User: The target is a DUF664 domain-containing protein from Paenibacillaceae: MSENAVDLLLVQKDNTWELEEWVVPLSAALANVTAEQAAWAPPGGGNTIWQTVSHINYFNQRILSRLRGIDPGPDAGTNEETFGGPGDAQDENGWSHTLAETKRIELELREAIASLSEADLEAPFGSSTETIGRELSRWMLHDAYHAGQIVLIRRQQGCWRS

The starting minibinder is: SKEEEFDALSYERNKLMASKDPKDKEEAKRIAEQMLPIVDQMIEEAKADPDLKYKLKEYLYDKLIVYINEPGKKAEVRAELDQV

Predicted structure:
Amino acid sequence: MSENAVDLLLVQKDNTWELEEWVVPLSAALANVTAEQAAWAPPGGGNTIWQTVSHINYFNQRILSRLRGIDPGPDAGTNEETFGGPGDAQDENGWSHTLAETKRIELELREAIASLSEADLEAPFGSSTETIGRELSRWMLHDAYHAGQIVLIRRQQGCWRS
Amino acid sequence: SKEEEFDALSYERNKLMASKDPKDKEEAKRIAEQMLPIVDQMIEEAKADPDLKYKLKEYLYDKLIVYINEPGKKAEVRAELDQV
């Protein structure tokens, strides 16, 4: 079977979001996480799971909007702002909303990538000087990087694959 | 809980879907068939119980994951999501 550049990007996207081969994908890292666990403050002052997911959603939504030709809105003033507040251990409604957004953005992003042709990968990514293909290829690691942080936080809490 | 059962099945399915072995892909399909009644019941409970209504969108997206390889079924669920 021959795989073109878009097919390879989709392999990466699937392994970062839902298909576990060599790394834990983000969906598996988030499975069964409650609001209490999501808001739990890691020792040493790192971000909570909730903050990490908010950060993932912020950037993935911006990539999705750019692929759709939609203005993603103003950049956050700092990277730290994209993490937001630490979450609220009692707010299952807010956590469920955050997860629904993650699932929506991930599914729509995959569909947007799957609709690209190889020629599209050579086009500029909006106003960027970089091509769509180059930006997507660099971006594919973001879910996996943060999924590793989420798994670590869950291990610190004793709630990872028990 | 039903969420825990769904997530456990989803984890097992995801590992099998990543395999190149056709027998594992067939087993993933069987697991998807087990996942469907669970997510349907979660959706029905979320519709019926005001205290669970806040989870309805999340569960509908979970159902889209069950149908990842069935575009016609996905369209039906997306139409339902548009009403929520």
């Amino acid at each position: 079977m021959s795989e073109n550049a878009v097919d390879l990007l989709l392999v990466q996207k699937d392994n970062t979001w839902e298909l576990e081969e060599w790394v834990v994908p983000l969906s598996a890292a988030l499975a069964n996480v409650t609001a209490e666990q999501a808001a739990w403050a890691p020792p040493g002052g790192g971000n909570t799971i909730w903050q990490t997911v908010s950060h993932i959603n912020y950037f993935n939504q911006r990539i999705l909007s750019r692929l759709r030709g939609i203005d993603p809105g103003p950049d956050a003033g700092t990277n730290e702002e994209t993490f937001g507040g630490p979450g609220d251990a009692q707010d299952e409604n807010g956590w469920s909303h955050t997860l629904a957004e993650t699932k929506r953005i991930e599914l729509e992003l995959r569909e947007a990538i799957a609709s690209l042709s190889e020629a599209d990968l050579e086009a500029p990514f909006g106003s960027s000087t970089e091509t769509i293909g180059r930006e997507l290829s660099r971006w594919m690691l973001h879910d996996a990087y943060h999924a590793g942080q989420i798994v670590l936080i869950r291990r610190q809490q004793g709630c990872w694959r028990s | 809980s039903k969420e825990e059962e769904f997530d456990a099945l989803s984890y097992e399915r995801n590992k099998l879907m990543a395999s190149k072995d056709p027998k594992d892909k067939e087993e993933a399909k069987r697991i998807a068939e087990q996942m469907l009644p669970i997510v349907d019941q979660m959706i029905e409970e979320a519709k019926a119980d005001p205290d669970l209504k806040y989870k309805l969108k999340e569960y509908l997206y979970d159902k889209l994951i069950v149908y990842i390889n069935e575009p016609g079924k996905k369209a039906e669920v997306r139409a339902e999501l548009d009403q929520v």

How does it sit?

Reply: Every structure and binding outcome here is predicted, with nothing measured. Binder helix 3 lies along the target helix spanning Glu92 to Glu111, where binder Glu58 and Asp62 pair with target Lys103. Helix 4 brings Lys74 and Arg78 to target Glu111, while helix 1 meets the target around Glu18 to Glu21.

User: For the first round, binder Met17 rests against target Leu19. Rate p.Met17Arg as a modification to binding.

Reply: Most likely beneficial, with a large predicted gain. Arginine keeps the Leu19 contact and adds a salt bridge to target Glu18. Its long stem and charged tip probably suit this pairing of a greasy residue with an acid. This becomes the best design so far.

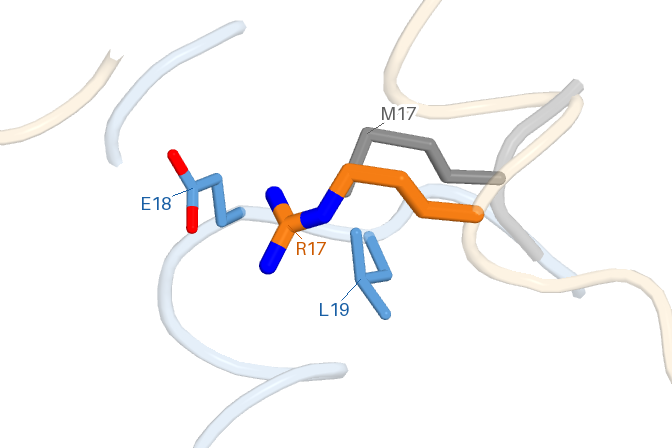
The p.Met17Arg mutation beside target Glu18 and Leu19, with the old side chain gray, the new one orange and target residues blue. These views use one predicted model apiece and draw its polar contacts as dashes; the description keeps to bonds found in a majority of the models.

User: Binder Asn14 and Arg17 both meet target Glu18 and Leu19, and binder Leu64 touches target Leu107. Suppose p.Asn14Glu + p.Arg17Leu + p.Leu64Glu were present. Would this be a poorer binder?

Reply: Yes, a far poorer one in the prediction, with no reliable placement on the target. Losing the salt bridge or putting acids beside target Glu18 and Leu107 could each contribute.

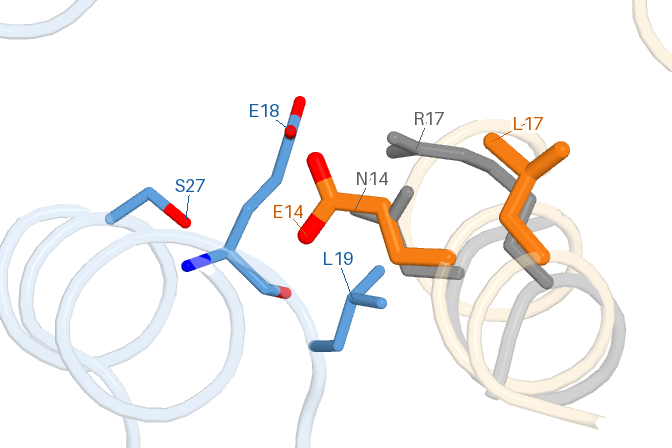
The p.Asn14Glu + p.Arg17Leu mutations laid onto the earlier pose, with target Glu18, Leu19 and Ser27.

User: Consider p.Asn14Asp alone, beside target Glu18 and Leu19. Does it raise, lower or preserve binding?

Reply: It sharply lowers predicted binding, and no dependable pose emerges. Aspartate is nearly the same shape as asparagine, so the likely trouble is its negative charge near target Glu18, or the loss of a hydrogen-bond donor.

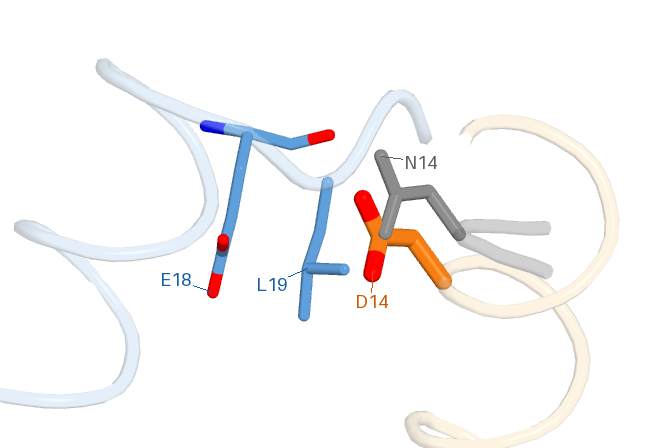
The p.Asn14Asp mutation with target Glu18 and Leu19.

User: Binder Leu64 leans on target Leu107. Assess whether p.Leu64Ile damages binding.

Reply: It does; modelled binding suffers badly, and the binder's position becomes uncertain. Isoleucine branches closer to the backbone and may fit this helix poorly, but there are no contacts to confirm that.

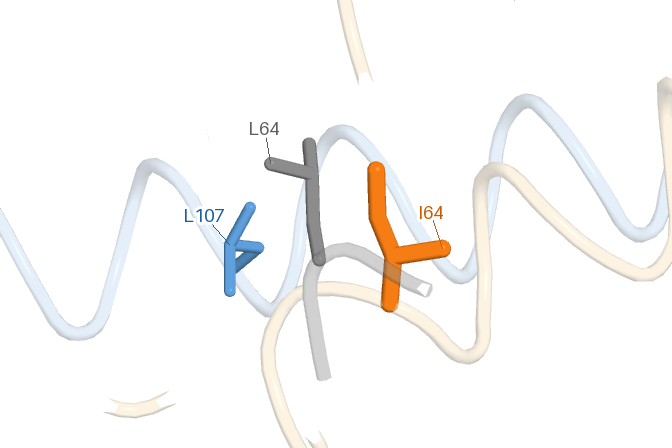
The p.Leu64Ile mutation laid onto the earlier pose, with target Leu107.

User: Binder Lys57 touches target Ala100, binder Leu60 has no lasting target contact, and binder Ile68, in a loop, grazes target Glu18. What's the verdict on p.Lys57Gln + p.Leu60Phe + p.Ile68Arg?

Reply: Favorable: stronger predicted binding. Arg68 forms a salt bridge with target Glu18, Gln57 skims target His97 and Ala100, and Phe60 makes no consistent contact. Binder Glu58 also reaches target Ala100, and binder Ile65 replaces Tyr61 against target Lys103. The new bridge is a plausible contributor, though no mutation is isolated. All three carry forward.

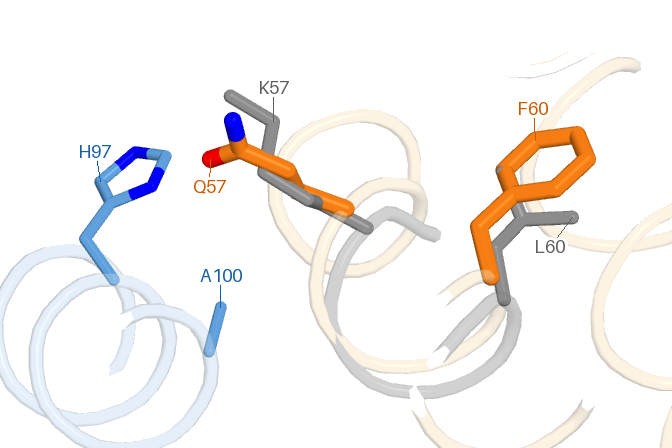
The p.Lys57Gln + p.Leu60Phe mutations with target His97 and Ala100.

User: Binder Lys74 forms a salt bridge with target Glu111. With p.Lys74Met, does the binder become less sticky?

Reply: No, it is predicted to become stickier. Methionine gives up the bridge and settles against target Leu107. Hydrophobic packing may be worth more here, since binder Arg78 still pairs with target Glu111. Met74 joins the best design so far.

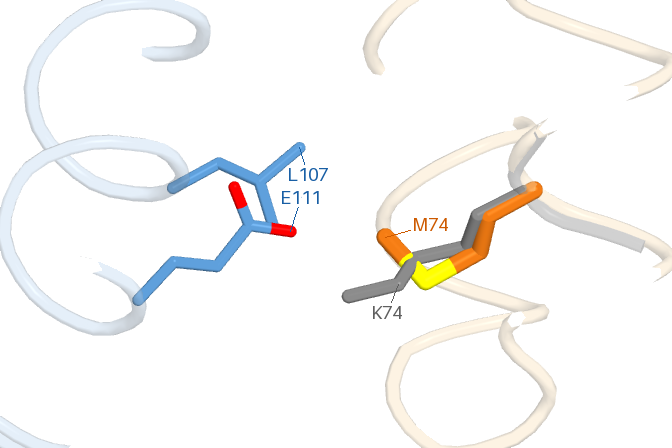
The p.Lys74Met mutation with target Leu107 and Glu111.

User: Binder Glu58 hydrogen-bonds to target Ser96, lies against Leu99 and Ala100, and bridges to Lys103. How would you rate p.Glu58Ser?

Reply: Harmful, most likely, going by the prediction. Serine touches target Ala100 and hydrogen-bonds to Lys103, but seems to lack the reach and charge needed to replace glutamate's other interactions.

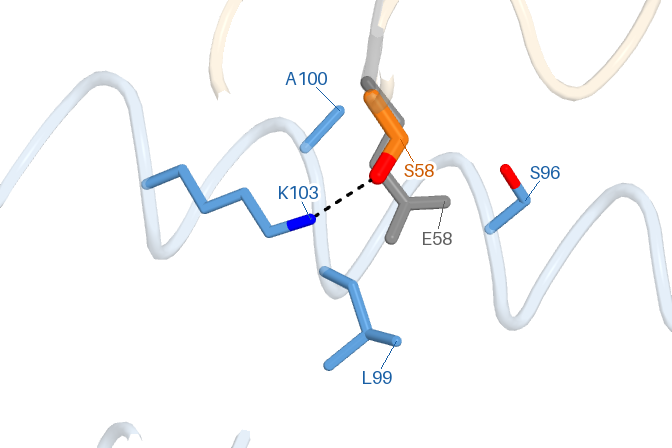
The p.Glu58Ser mutation with target Ser96, Leu99, Ala100 and Lys103.

User: Binder Arg17 pairs with target Glu18 and touches Leu19. Would p.Arg17Tyr make a poorer binder?

Reply: Yes, a poorer one is expected. Tyrosine keeps the Leu19 contact but loses the salt bridge, the likely cost. Elsewhere, binder Asn14 gains a hydrogen bond to the target's Glu18 backbone and binder Tyr61 reaches target Leu107, while binder Asp62 and Ile65 lose packing against target Lys103.

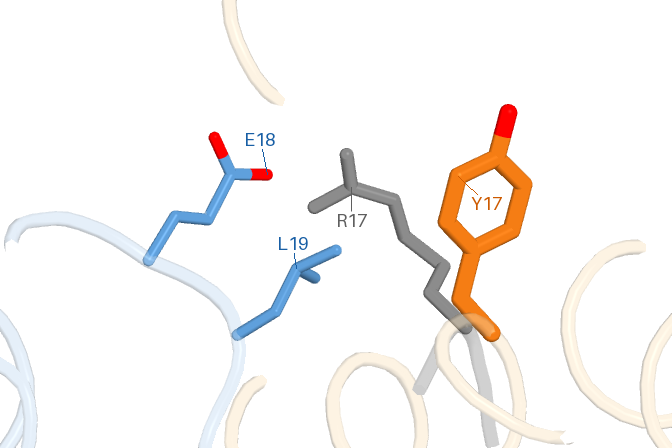
The p.Arg17Tyr mutation with target Glu18 and Leu19.

User: Binder Asp62 makes a salt bridge with target Lys103. Does p.Asp62Gln raise, lower or preserve binding?

Reply: It lowers computed binding. Glutamine still lies against that lysine but has no charge to pair with it, suggesting that contact alone is a poor substitute.

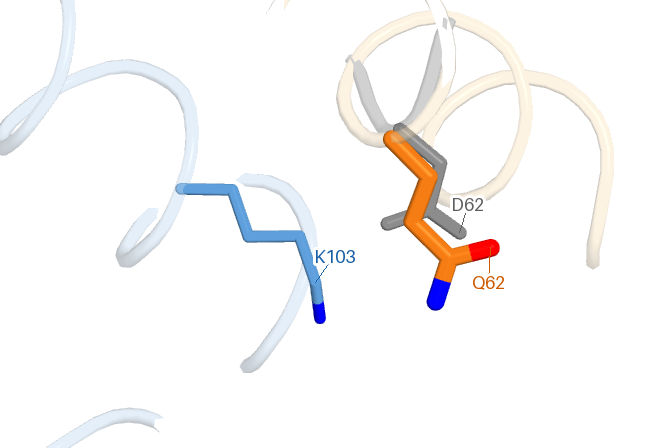
The p.Asp62Gln mutation with target Lys103.

User: Binder Tyr11 brushes target Glu20 and Arg161, binder Asn14 meets target Glu18 and Leu19, and binder Met74 touches target Leu107. Assess whether p.Tyr11Ala + p.Asn14Glu + p.Met74Lys damages binding.

Reply: It does; predicted binding suffers. Ala11 has no lasting contact, Lys74 returns to target Glu111, and Glu14 sits close to the like-charged target Glu18. Among other shifts, binder Arg17 loses its hold on target Glu18 and Leu19. Repulsion and lost packing probably both count, as the single mutations at binder positions 14 and 74 suggest.

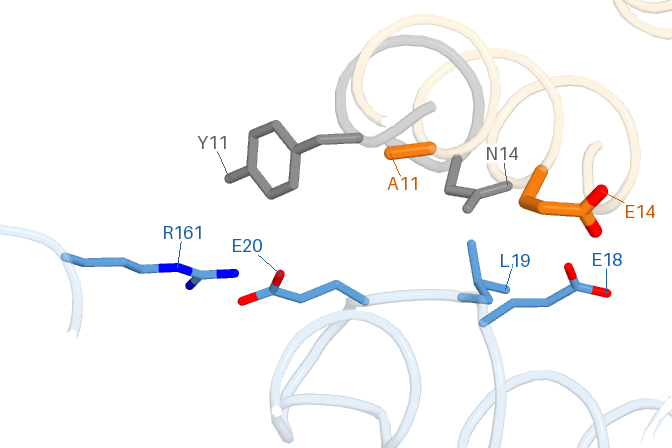
The p.Asn14Glu + p.Tyr11Ala mutations with target Glu18, Leu19, Glu20 and Arg161.

User: Back to binder Glu58, which links target Ser96 and Lys103. What's the verdict on p.Glu58Tyr?

Reply: Unfavorable: much weaker modelled binding. The ring touches target Leu99, Ala100 and Lys103 without the hydrogen bond or salt bridge. Binder Asp62 and Ile65 also lose packing against that lysine, so bulk may disturb the neighbors and add to the cost of losing the charge.

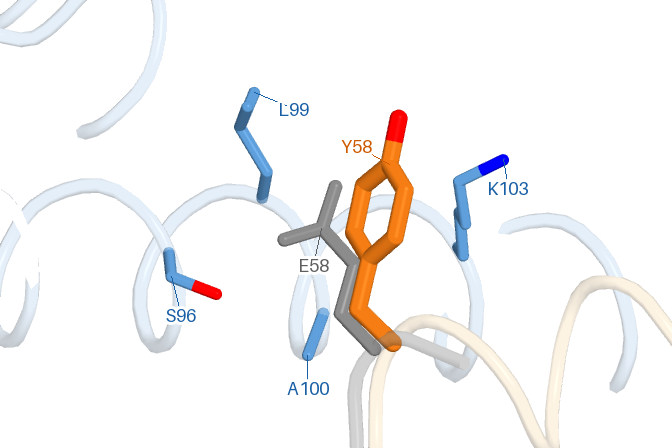
The p.Glu58Tyr mutation with target Ser96, Leu99, Ala100 and Lys103.

User: Binder Arg17 and Arg78 bridge to target Glu18 and Glu111 respectively, and binder Tyr61 rests on target Arg104. With p.Arg17Leu + p.Tyr61Glu + p.Arg78Met, is the binder less sticky?

Reply: Yes, far less sticky by prediction, with no trustworthy pose. Two bridging arginines and an aromatic ring go at once, so their shares cannot be separated.

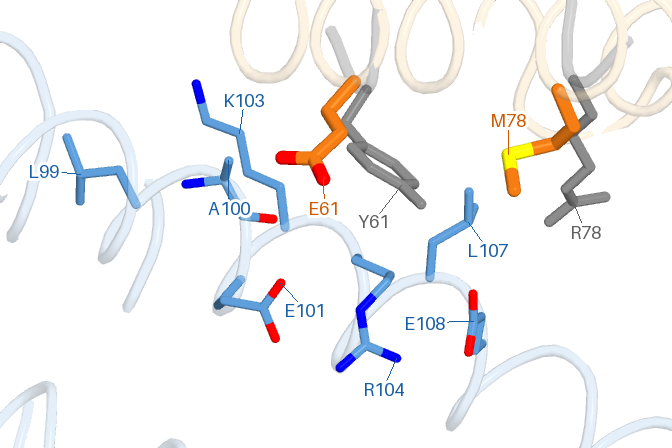
The p.Tyr61Glu + p.Arg78Met mutations laid onto the earlier pose, with target residues including Lys103, Arg104 and Leu107.

User: Binder Gln57 only skims target His97 and Ala100. Rate p.Gln57Leu.

Reply: Neutral, most likely, as predicted binding hardly moves. Leucine just grazes target Ala100, so this position seems peripheral. Gln57 stays.

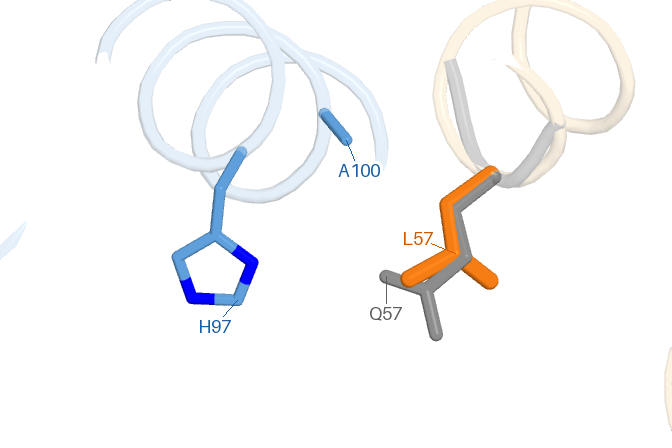
The p.Gln57Leu mutation with target His97 and Ala100.

User: Binder Tyr11 lightly contacts target Glu20 and Arg161. Suppose p.Tyr11Phe were present. Would binding be poorer?

Reply: No, it is expected to be about as good as before. Phenylalanine makes the same faint contacts, so the hydroxyl appears dispensable. The mutation is not carried forward.

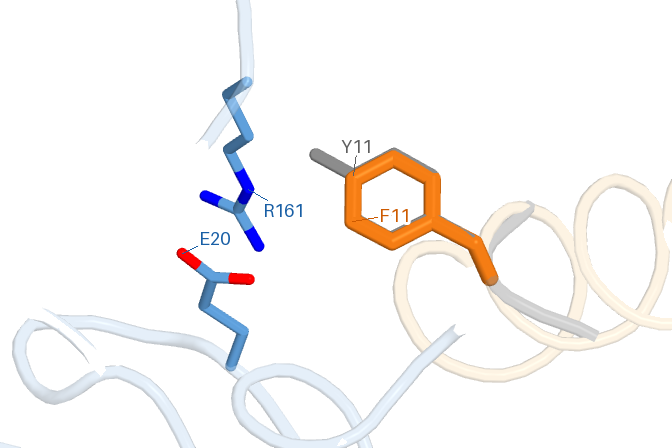
The p.Tyr11Phe mutation with target Glu20 and Arg161.

User: Binder Tyr54 lies across target Glu92, Asn93 and Ser96. Consider p.Tyr54His. What happens to binding?

Reply: Predicted binding falls. Histidine touches and hydrogen-bonds to target Asn93 but leaves Glu92 and Ser96. The larger ring's coverage probably matters more than the added bond.

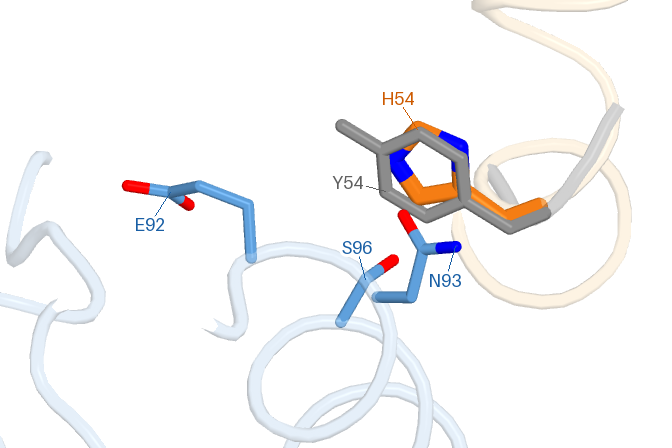
The p.Tyr54His mutation with target Glu92, Asn93 and Ser96.

User: Binder Met74 sits against target Leu107. Does p.Met74Thr damage binding?

Reply: It does; computed binding weakens. Threonine keeps no consistent target contact, probably because it is too short to reach the leucine.

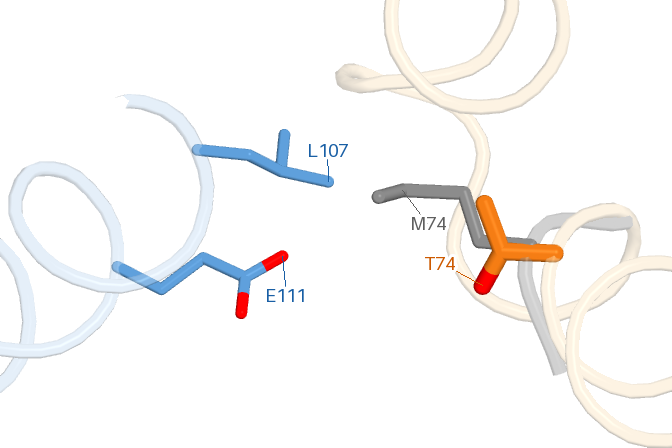
The p.Met74Thr mutation with target Leu107 and Glu111.

User: Binder Tyr11 still grazes target Glu20 and Arg161. What's the verdict on p.Tyr11Ser?

Reply: Indifferent: no real predicted change. Serine brushes the same residues, while binder Lys15 meets target Glu20 and nears the like-charged Arg161. Even the ring seems to add little, and the best design so far stays unchanged.

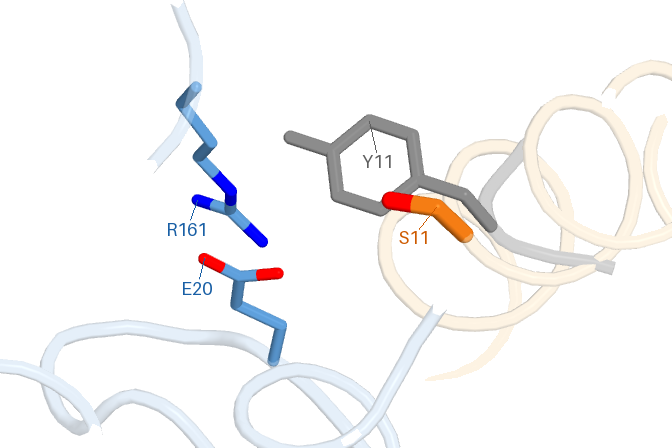
The p.Tyr11Ser mutation with target Glu20 and Arg161.

User: Which design ranks best overall?

Reply: The one carrying p.Met17Arg + p.Lys57Gln + p.Leu60Phe + p.Ile68Arg + p.Lys74Met. It is predicted to bind far better than the start, with a confidently modelled interface.

Its sequence is: SKEEEFDALSYERNKLRASKDPKDKEEAKRIAEQMLPIVDQMIEEAKADPDLKYKLQEYFYDKLIVYRNEPGKMAEVRAELDQV

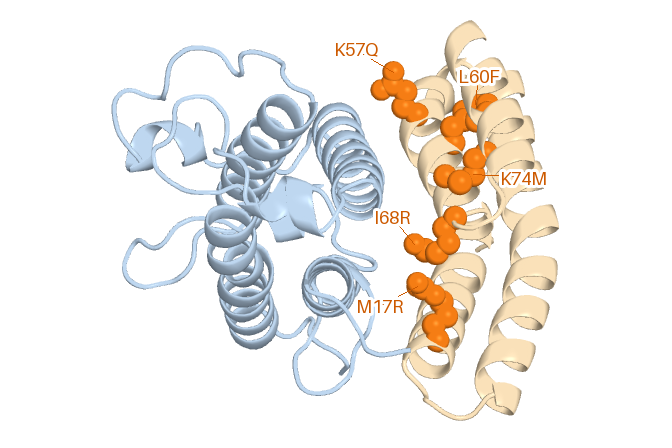
The whole final complex, with the target pale blue, the binder pale orange and side chains that differ from the start as orange spheres.

User: What does this target want from a binder?

Reply: The predictions favor matched charges alongside well-fitted packing. Target Glu18 prefers arginine at binder position 17 and neutral asparagine over an acid at 14. Target Lys103 prefers acids at binder 58 and 62, with Glu58 also reaching target Ser96. Binder Arg68 and Arg78 add salt bridges and Tyr61 covers target Arg104, though none of these is tested alone.

Around target Leu107, the predictions favor leucine at binder 64 and a long hydrophobic side chain, methionine, at 74. Near target Asn93, they favor the broad tyrosine ring at binder 54. Binder positions 11 and 57 appear tolerant. The changes to avoid are an acid at 14, loss of charge at 17, 58 or 62, a bulky ring at 58, isoleucine at 64, and shorter side chains at 54 or 74.